Biochemist: What surface of the target does this nanobody cover?

Structural biologist: A patch of helices, strands and adjoining loops on HgiCI, a type II restriction enzyme from Herpetosiphon aurantiacus. The structures and binding verdicts are all predictions, with no experiment behind them.

Biochemist: The target sequence is: MNYQRSFEDLEFNAIKWWPQELSATVAEASVLPILISSQDLFISILKLSGTHPEQIFDVINAAQISANLFLKHLVVLADYGGEMIKRLGKEFQEIFPRMDSTLEYYMNYTFKGEQYTYIFKKLPIKGLDNSKLAIDGKAIIEIKPLSDLYRDMIMILLYGSTTEQFNLAGLEKCEIGTILGKNEIIYTYITQKYLYVSRITNGANTNSLGQIAQTYVCDILSKYLPNDYSVTRNGKILLSDLNSQDSTKTSFDILVEFADKKVGIEVSFQVTTNSTIERKAGQARDRQNRMHAHYYWIAYVIDGAGNFERSGAVRAICRYSDCTVAYSESEIAVLAAFIQEKFNA

The starting nanobody is: QVQLVESGGALVQPGGSLRLSCAASGFTFSSYWMRWYRQAPGKEREWVAAITSAGTSYTYEDSVKGRFTISRDDARNTVYLQMNSLKPEDTAVYYCAAERWTFKLDSGEFTYYDHWGQGTQVTVSS

Predicted complex (target, then binder):
Amino acid sequence: MNYQRSFEDLEFNAIKWWPQELSATVAEASVLPILISSQDLFISILKLSGTHPEQIFDVINAAQISANLFLKHLVVLADYGGEMIKRLGKEFQEIFPRMDSTLEYYMNYTFKGEQYTYIFKKLPIKGLDNSKLAIDGKAIIEIKPLSDLYRDMIMILLYGSTTEQFNLAGLEKCEIGTILGKNEIIYTYITQKYLYVSRITNGANTNSLGQIAQTYVCDILSKYLPNDYSVTRNGKILLSDLNSQDSTKTSFDILVEFADKKVGIEVSFQVTTNSTIERKAGQARDRQNRMHAHYYWIAYVIDGAGNFERSGAVRAICRYSDCTVAYSESEIAVLAAFIQEKFNA
Amino acid sequence: QVQLVESGGALVQPGGSLRLSCAASGFTFSSYWMRWYRQAPGKEREWVAAITSAGTSYTYEDSVKGRFTISRDDARNTVYLQMNSLKPEDTAVYYCAAERWTFKLDSGEFTYYDHWGQGTQVTVSS
Repeated sequence: MNYQRSFEDLEFNAIKWWPQELSATVAEASVLPILISSQDLFISILKLSGTHPEQIFDVINAAQISANLFLKHLVVLADYGGEMIKRLGKEFQEIFPRMDSTLEYYMNYTFKGEQYTYIFKKLPIKGLDNSKLAIDGKAIIEIKPLSDLYRDMIMILLYGSTTEQFNLAGLEKCEIGTILGKNEIIYTYITQKYLYVSRITNGANTNSLGQIAQTYVCDILSKYLPNDYSVTRNGKILLSDLNSQDSTKTSFDILVEFADKKVGIEVSFQVTTNSTIERKAGQARDRQNRMHAHYYWIAYVIDGAGNFERSGAVRAICRYSDCTVAYSESEIAVLAAFIQEKFNA
Repeated sequence: QVQLVESGGALVQPGGSLRLSCAASGFTFSSYWMRWYRQAPGKEREWVAAITSAGTSYTYEDSVKGRFTISRDDARNTVYLQMNSLKPEDTAVYYCAAERWTFKLDSGEFTYYDHWGQGTQVTVSS
């Protein structure tokens, strides 16, 4: 069996998105899969909402998209994260003027060169945050109707950059209302923003996603490996250098051991591009040489659409790996076969 | 039957105030944007003010900002125009209009509806 794969063979066998078995668990740790699956609907709503102010609410209702999911799309595109939402809530009365006659707060905004005044119906509220908006974690799958709170928030995210107070609470980021109905601009804007804002959604849950990925690989390996093999997450090996007095252990995402034999496994699953795979690629030659000097092996589990956009890094890993596989169960079974072959040799 | 009936037009001195009303029947008032237009003799009809169907956004023509206030009462199916600090150039027939946009996501079709009143005369004379 050929365990050293080309980039092309690895990508051909890749699932690129989270395995179906993990979809609910990933939704708890990251909203990105749900955003990707609803992106075409979101784009359609933006394309069809450019005729007059507040038309977008009629289109949202016709599309039957939940208000919290729609709001989450705006929050991601505007790069208007949870700290900004909390700040908006705390500073609301300092940002937005109040009408003398009704004491309602309002926002002067611009749509297609015309100035409008929007009257807030629910804001301000105490403790405005992502939790109250149901836009993080498991709450994103709850179906929320288009309430006054969601209408108020959507109006801010669409038009906040057109107010005189645009330099407060990050409102300069709230520009999506200016592209409504502009079909050629919308597609480019959304695809560029999803690629650039991926670190915002991943940063809040990066450690959890890494643990989910490692646990998934461990569970599959344990299914195919003999019970007397040790499969350890975040395993460490002492690798001595010829001229080193350093006793620092080398860490691996997964360590498989039986008797005196070891395989270190590195795991990376990234649906959006980031530099993590570049770091693993830069270490690959040295880590393989050090493992081979002790008659150990090194393997990699690499998947996710974002990782495959960094083809140079993935090619380097494939070159300096004893076994490289993707994330499907059948692919991890190939890794298990490699481990058994090396341990029984 | 669709009807929009304006009332409240009168003769008033400069600096005075008037409140126009427009009573709607025969359609779902809460689904419509409401607008006021005016037309002076020998001039083109011009928009004056608009309010959205939810009553949450409004806009005014520049010459009436700060003097005119549009509002709506969905329980009475009525839109109002409060006109303060009236000037001779505000003399016109004032029209109420209702407009609605309907949309079907699957076809991408967009249908526009409008309804107009017969107007009420406002005269500002020194």

Numbering runs sequentially along each chain, without an antibody scheme. What verdict would you give Ala54Asn, in the binder's CDR2?

Structural biologist: Unfavourable; predicted binding goes down. Alanine only grazes target Glu54 and Arg151, and asparagine's amide does no more. Binder Trp33 and Arg35 gain contacts, while Ser57 loses its packing against target Tyr109, and Phe103 against target Val59. These mixed shifts offer no clear cause. The starting design remains the incumbent, our best so far.

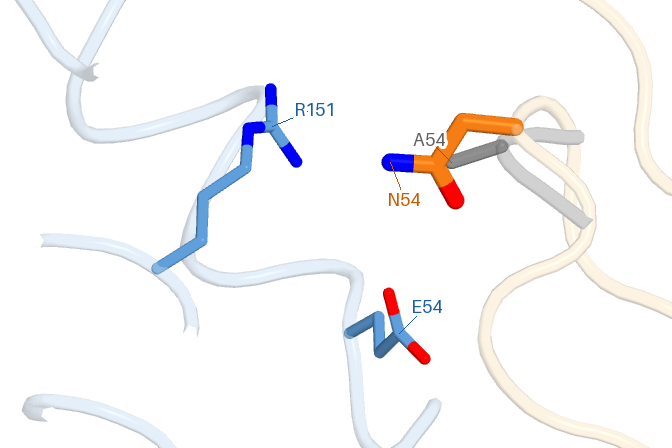
Binder Ala54Asn beside target Glu54 and Arg151, with the old side chain gray, the new one orange and target residues blue. Only one of the repeated predictions is pictured each time, with dashes for its possible hydrogen bonds; the text counts only contacts that most of the models share.

Biochemist: Would the nanobody bind better or worse after Ala54Gly?

Structural biologist: Neither; it is expected to be similar. Glycine makes no lasting contact, suggesting that alanine's methyl contributes little. Binder Trp33 gains packing against target Tyr116, and Thr52 a hydrogen bond to target Glu54, while Ser57 again loses its packing. Alanine stays.

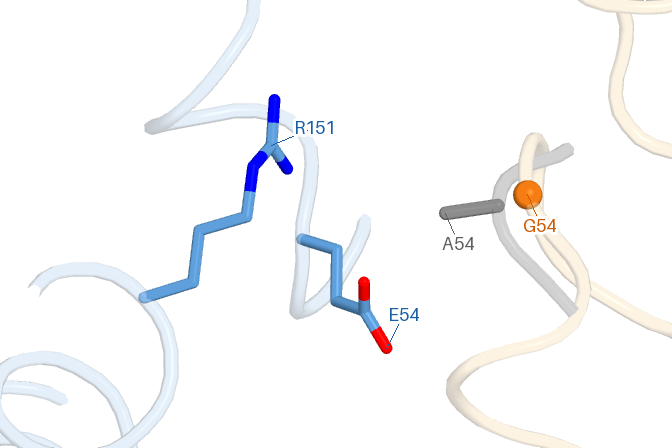
Binder Ala54Gly beside target Glu54 and Arg151.

Biochemist: Is binding increased, decreased or unchanged by Tyr58Met, also in CDR2?

Structural biologist: Decreased, in the prediction. Tyrosine lies against target Thr117 and Ile119, and its backbone hydrogen-bonds to that of Thr117. Methionine keeps that bond and the Ile119 contact but loses the Thr117 packing. A broad ring probably covers this strand better than a flexible chain.

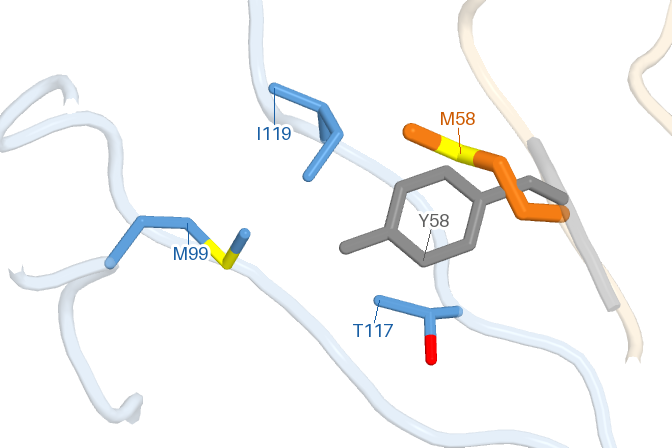
Binder Tyr58Met with target Met99, Thr117 and Ile119.

Biochemist: Is binding worse or better with Ala54Ser?

Structural biologist: Better, as modelled. Serine turns alanine's glancing contact into a hydrogen bond with target Glu54. Its short hydroxyl seems placed to meet the carboxylate in a way asparagine's amide is not. Binder Trp33 also gains a hydrogen bond to target His52 and packing against Tyr116. This mutant becomes the incumbent.

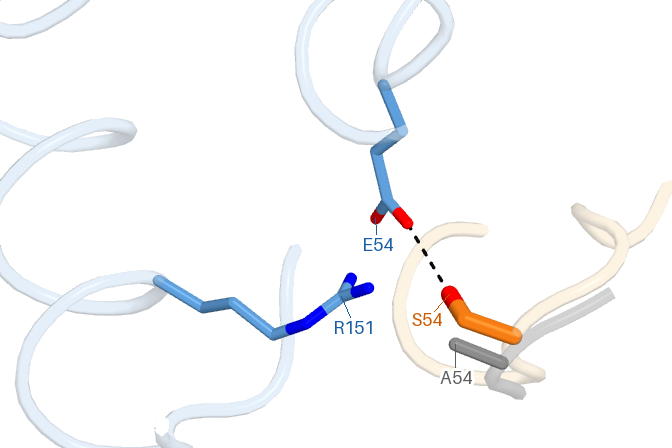
Binder Ala54Ser beside target Glu54 and Arg151.

Biochemist: Judge the CDR2 mutant Thr59Met: does binding drop?

Structural biologist: Yes, predicted binding drops sharply. Threonine hydrogen-bonds to the backbone of target Gln115 and rests against Tyr116. With methionine the nanobody has no reliable placement, so its new contacts are unknown. The longer, unbranched side chain may fit this strand poorly.

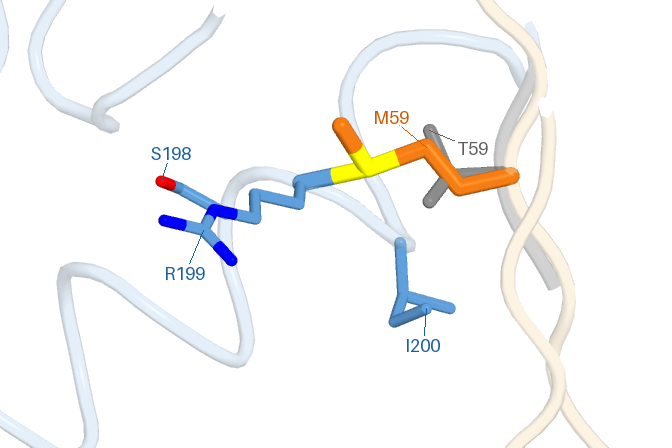
Binder Thr59Met, with the old binder superposed on the new pose, near target Ser198, Arg199 and Ile200.

Biochemist: What is your verdict on Trp101Gly, in CDR3?

Structural biologist: Very unfavourable; computed binding falls a long way. The tryptophan ring covers target Thr51 and His52, and glycine has no side chain to replace it. The mutant cannot be positioned with confidence, which suggests that the ring anchors CDR3 on this loop.

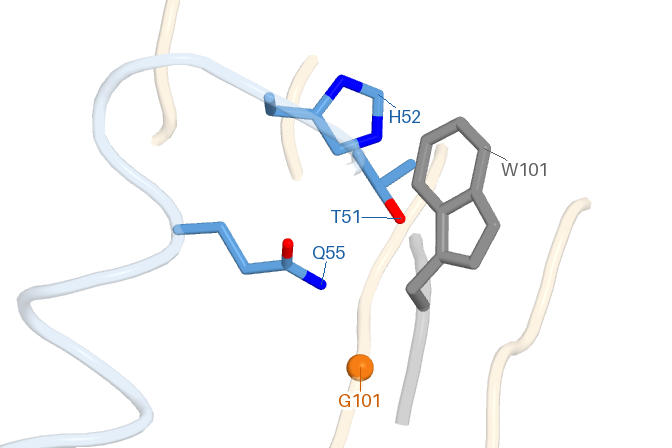
Binder Trp101Gly with target Thr51, His52 and Gln55.

Biochemist: Would it bind better or worse after Thr56Val, in CDR2?

Structural biologist: Much worse, by the prediction. Threonine hydrogen-bonds to target Glu54, sits against Tyr118 and Lys121, and pairs backbone to backbone with Ile119. Valine has nearly the same shape, yet yields no trustworthy complex. Putting a methyl where a hydroxyl meets a carboxylate is the likely cost.

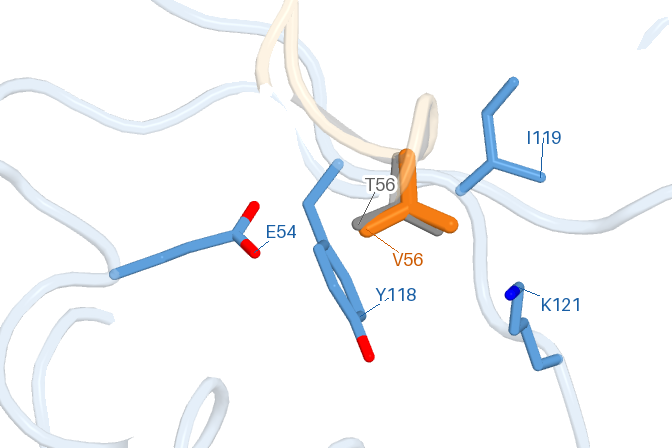
Binder Thr56Val, with the old binder superposed on the new pose, near target Glu54, Tyr118, Ile119 and Lys121.

Biochemist: How would you classify the effect of Thr52Gly, in the same loop?

Structural biologist: Predicted binding is greatly decreased. In the incumbent, this threonine both touches target Glu54 and hydrogen-bonds to it. With glycine, the binding arrangement is uncertain. Removing the whole side chain may leave a gap or loosen CDR2.

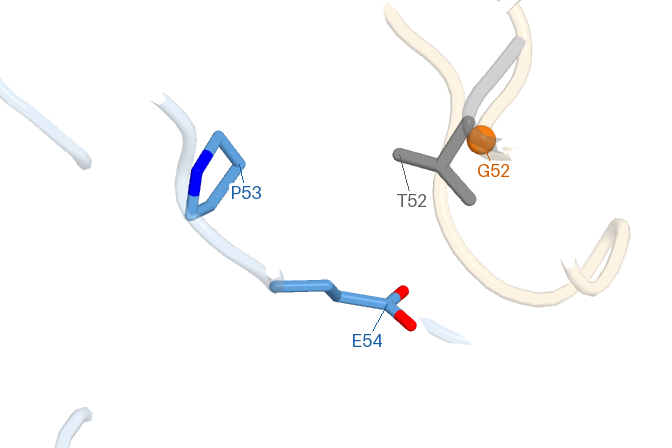
Binder Thr52Gly beside target Pro53 and Glu54.

Biochemist: Is binding worse or better with Gly108Ser, in CDR3?

Structural biologist: Far worse, as computed. Glycine merely brushes target Leu48, and the serine mutant has no dependable pose, so contacts don't explain it. Perhaps the loop needs a backbone shape that glycine adopts more easily. The incumbent still carries only Ala54Ser.

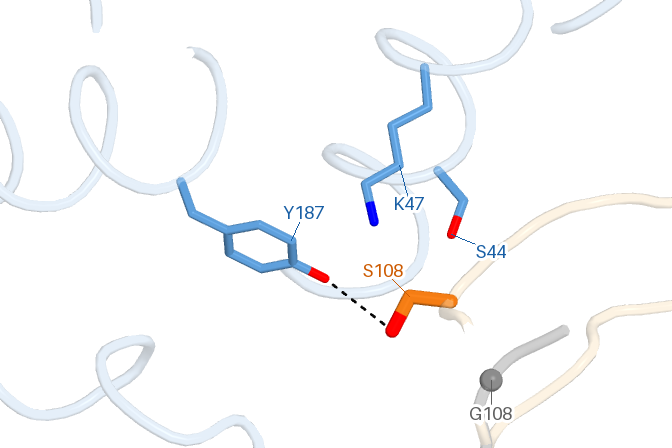
Binder Gly108Ser, with the old binder superposed on the new pose, near target Ser44, Lys47 and Tyr187.

Biochemist: Judge the Thr52Ala mutant: does binding drop?

Structural biologist: No, predicted binding climbs steeply. Alanine gives up threonine's hydrogen bond and only skims target Glu54, while binder Trp101 loses its packing against target His52. Those losses don't account for a gain. Given the glycine result, I infer that a methyl supports the loop while leaving its neighbours more room than threonine does. The substitution joins Ala54Ser in the incumbent.

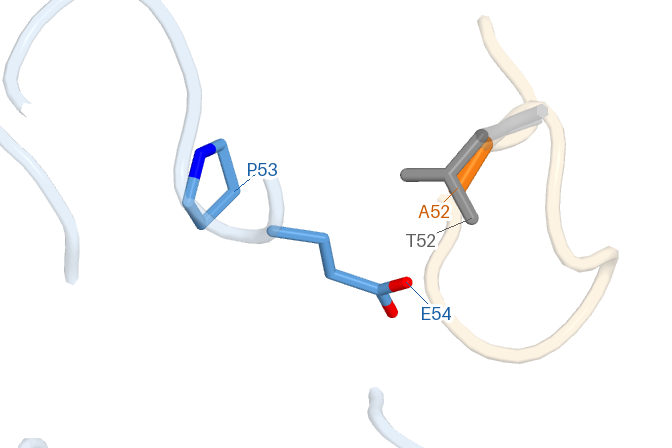
Binder Thr52Ala beside target Pro53 and Glu54.

Biochemist: What verdict does Phe110Thr, in CDR3, get?

Structural biologist: Neutral; modelled binding is flat. The incumbent's phenylalanine leans on target Leu48 and Thr51, whereas threonine scarcely reaches Leu48. Binder Trp101 regains its packing against target His52, which may offset the loss. The substitution is not kept.

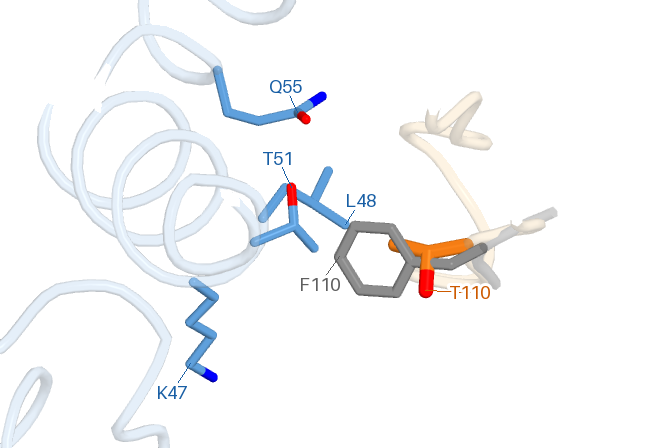
Binder Phe110Thr with target Lys47, Leu48, Thr51 and Gln55.

Biochemist: Would the nanobody bind better or worse after Phe110Ile?

Structural biologist: Better, according to the prediction. Isoleucine preserves phenylalanine's contacts with target Leu48 and Thr51, and binder Trp101 again settles against target His52. Phenylalanine and threonine each manage only one of those things, so a medium-sized hydrophobic side chain seems to suit this spot. This mutant becomes the incumbent.

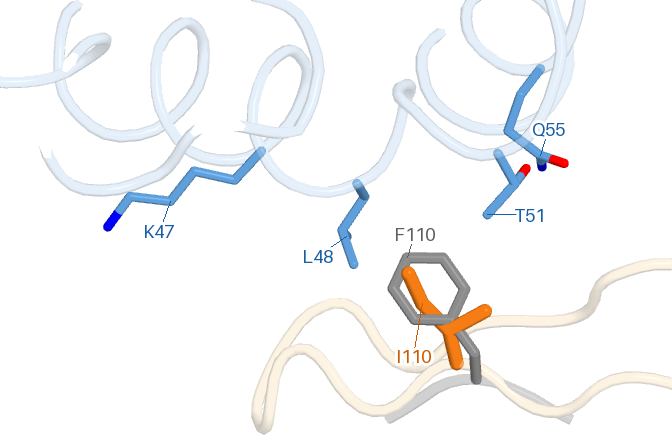
Binder Phe110Ile with target Lys47, Leu48, Thr51 and Gln55.

Biochemist: Classify Thr56Tyr: is binding increased, decreased or unchanged?

Structural biologist: Decreased, as modelled. Tyrosine retains the packing against target Tyr118 and Lys121 and the backbone bond with Ile119, but loses the hydrogen bond to Glu54. Its hydroxyl presumably sits too far out. As with valine, the result points to threonine's hydroxyl, though it is unclear why valine's penalty is larger. Threonine stays.

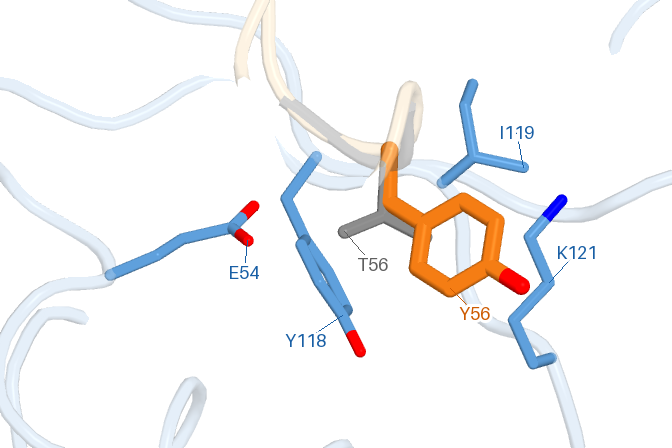
Binder Thr56Tyr with target Glu54, Tyr118, Ile119 and Lys121.

Biochemist: Is binding worse or better with Thr59Ile?

Structural biologist: Neither; predicted binding is about unchanged. Isoleucine loses the hydrogen bond to target Gln115's backbone but lies along Glu114, Gln115 and Tyr116, and binder Phe103 picks up target Gln55. The added packing may compensate. Isoleucine also shares threonine's branching next to the backbone, which favours extended strands and could explain why it is tolerated when methionine is not. The incumbent stands.

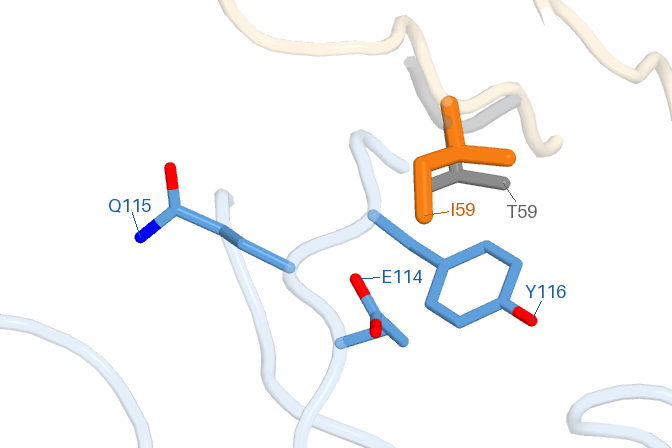
Binder Thr59Ile with target Glu114, Gln115 and Tyr116.

Biochemist: Which design ranks highest overall?

Structural biologist: The one carrying Thr52Ala, Ala54Ser and Phe110Ile. It has a confidently modelled interface and is predicted to bind far better than the start. Its sequence is: QVQLVESGGALVQPGGSLRLSCAASGFTFSSYWMRWYRQAPGKEREWVAAIASSGTSYTYEDSVKGRFTISRDDARNTVYLQMNSLKPEDTAVYYCAAERWTFKLDSGEITYYDHWGQGTQVTVSS

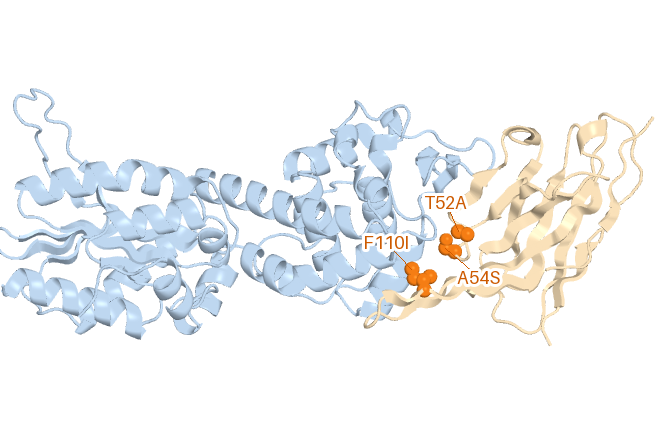
The whole final complex, with the target pale blue, the binder pale orange and side chains that differ from the start as orange spheres.

Biochemist: So what does this target want from a binder?

Structural biologist: The predictions favour short hydroxyl side chains around target Glu54, supplied by binder Ser54, Thr56 and Ser57, with a small alanine at binder position 52. Alongside, CDR2 pairs its backbone with target Thr117 and Ile119, and does best with an aromatic ring at 58 and threonine or isoleucine at 59.

In CDR3 they favour hydrophobic cover: Trp101 over target Thr51 and His52, and Ile110 against target Leu48 and Thr51. Binder Phe103 and Leu105 meet the helical surface around target Ala62, CDR1's Trp33 touches target His52, Pro53 and Tyr116, and framework Lys65 hydrogen-bonds to target Gln115, though no mutant tests these.

They argue most strongly against glycine at binder position 52 or 101, valine at 56, methionine at 59 and serine in place of Gly108, and less severely against asparagine at 54, tyrosine at 56 and methionine at 58.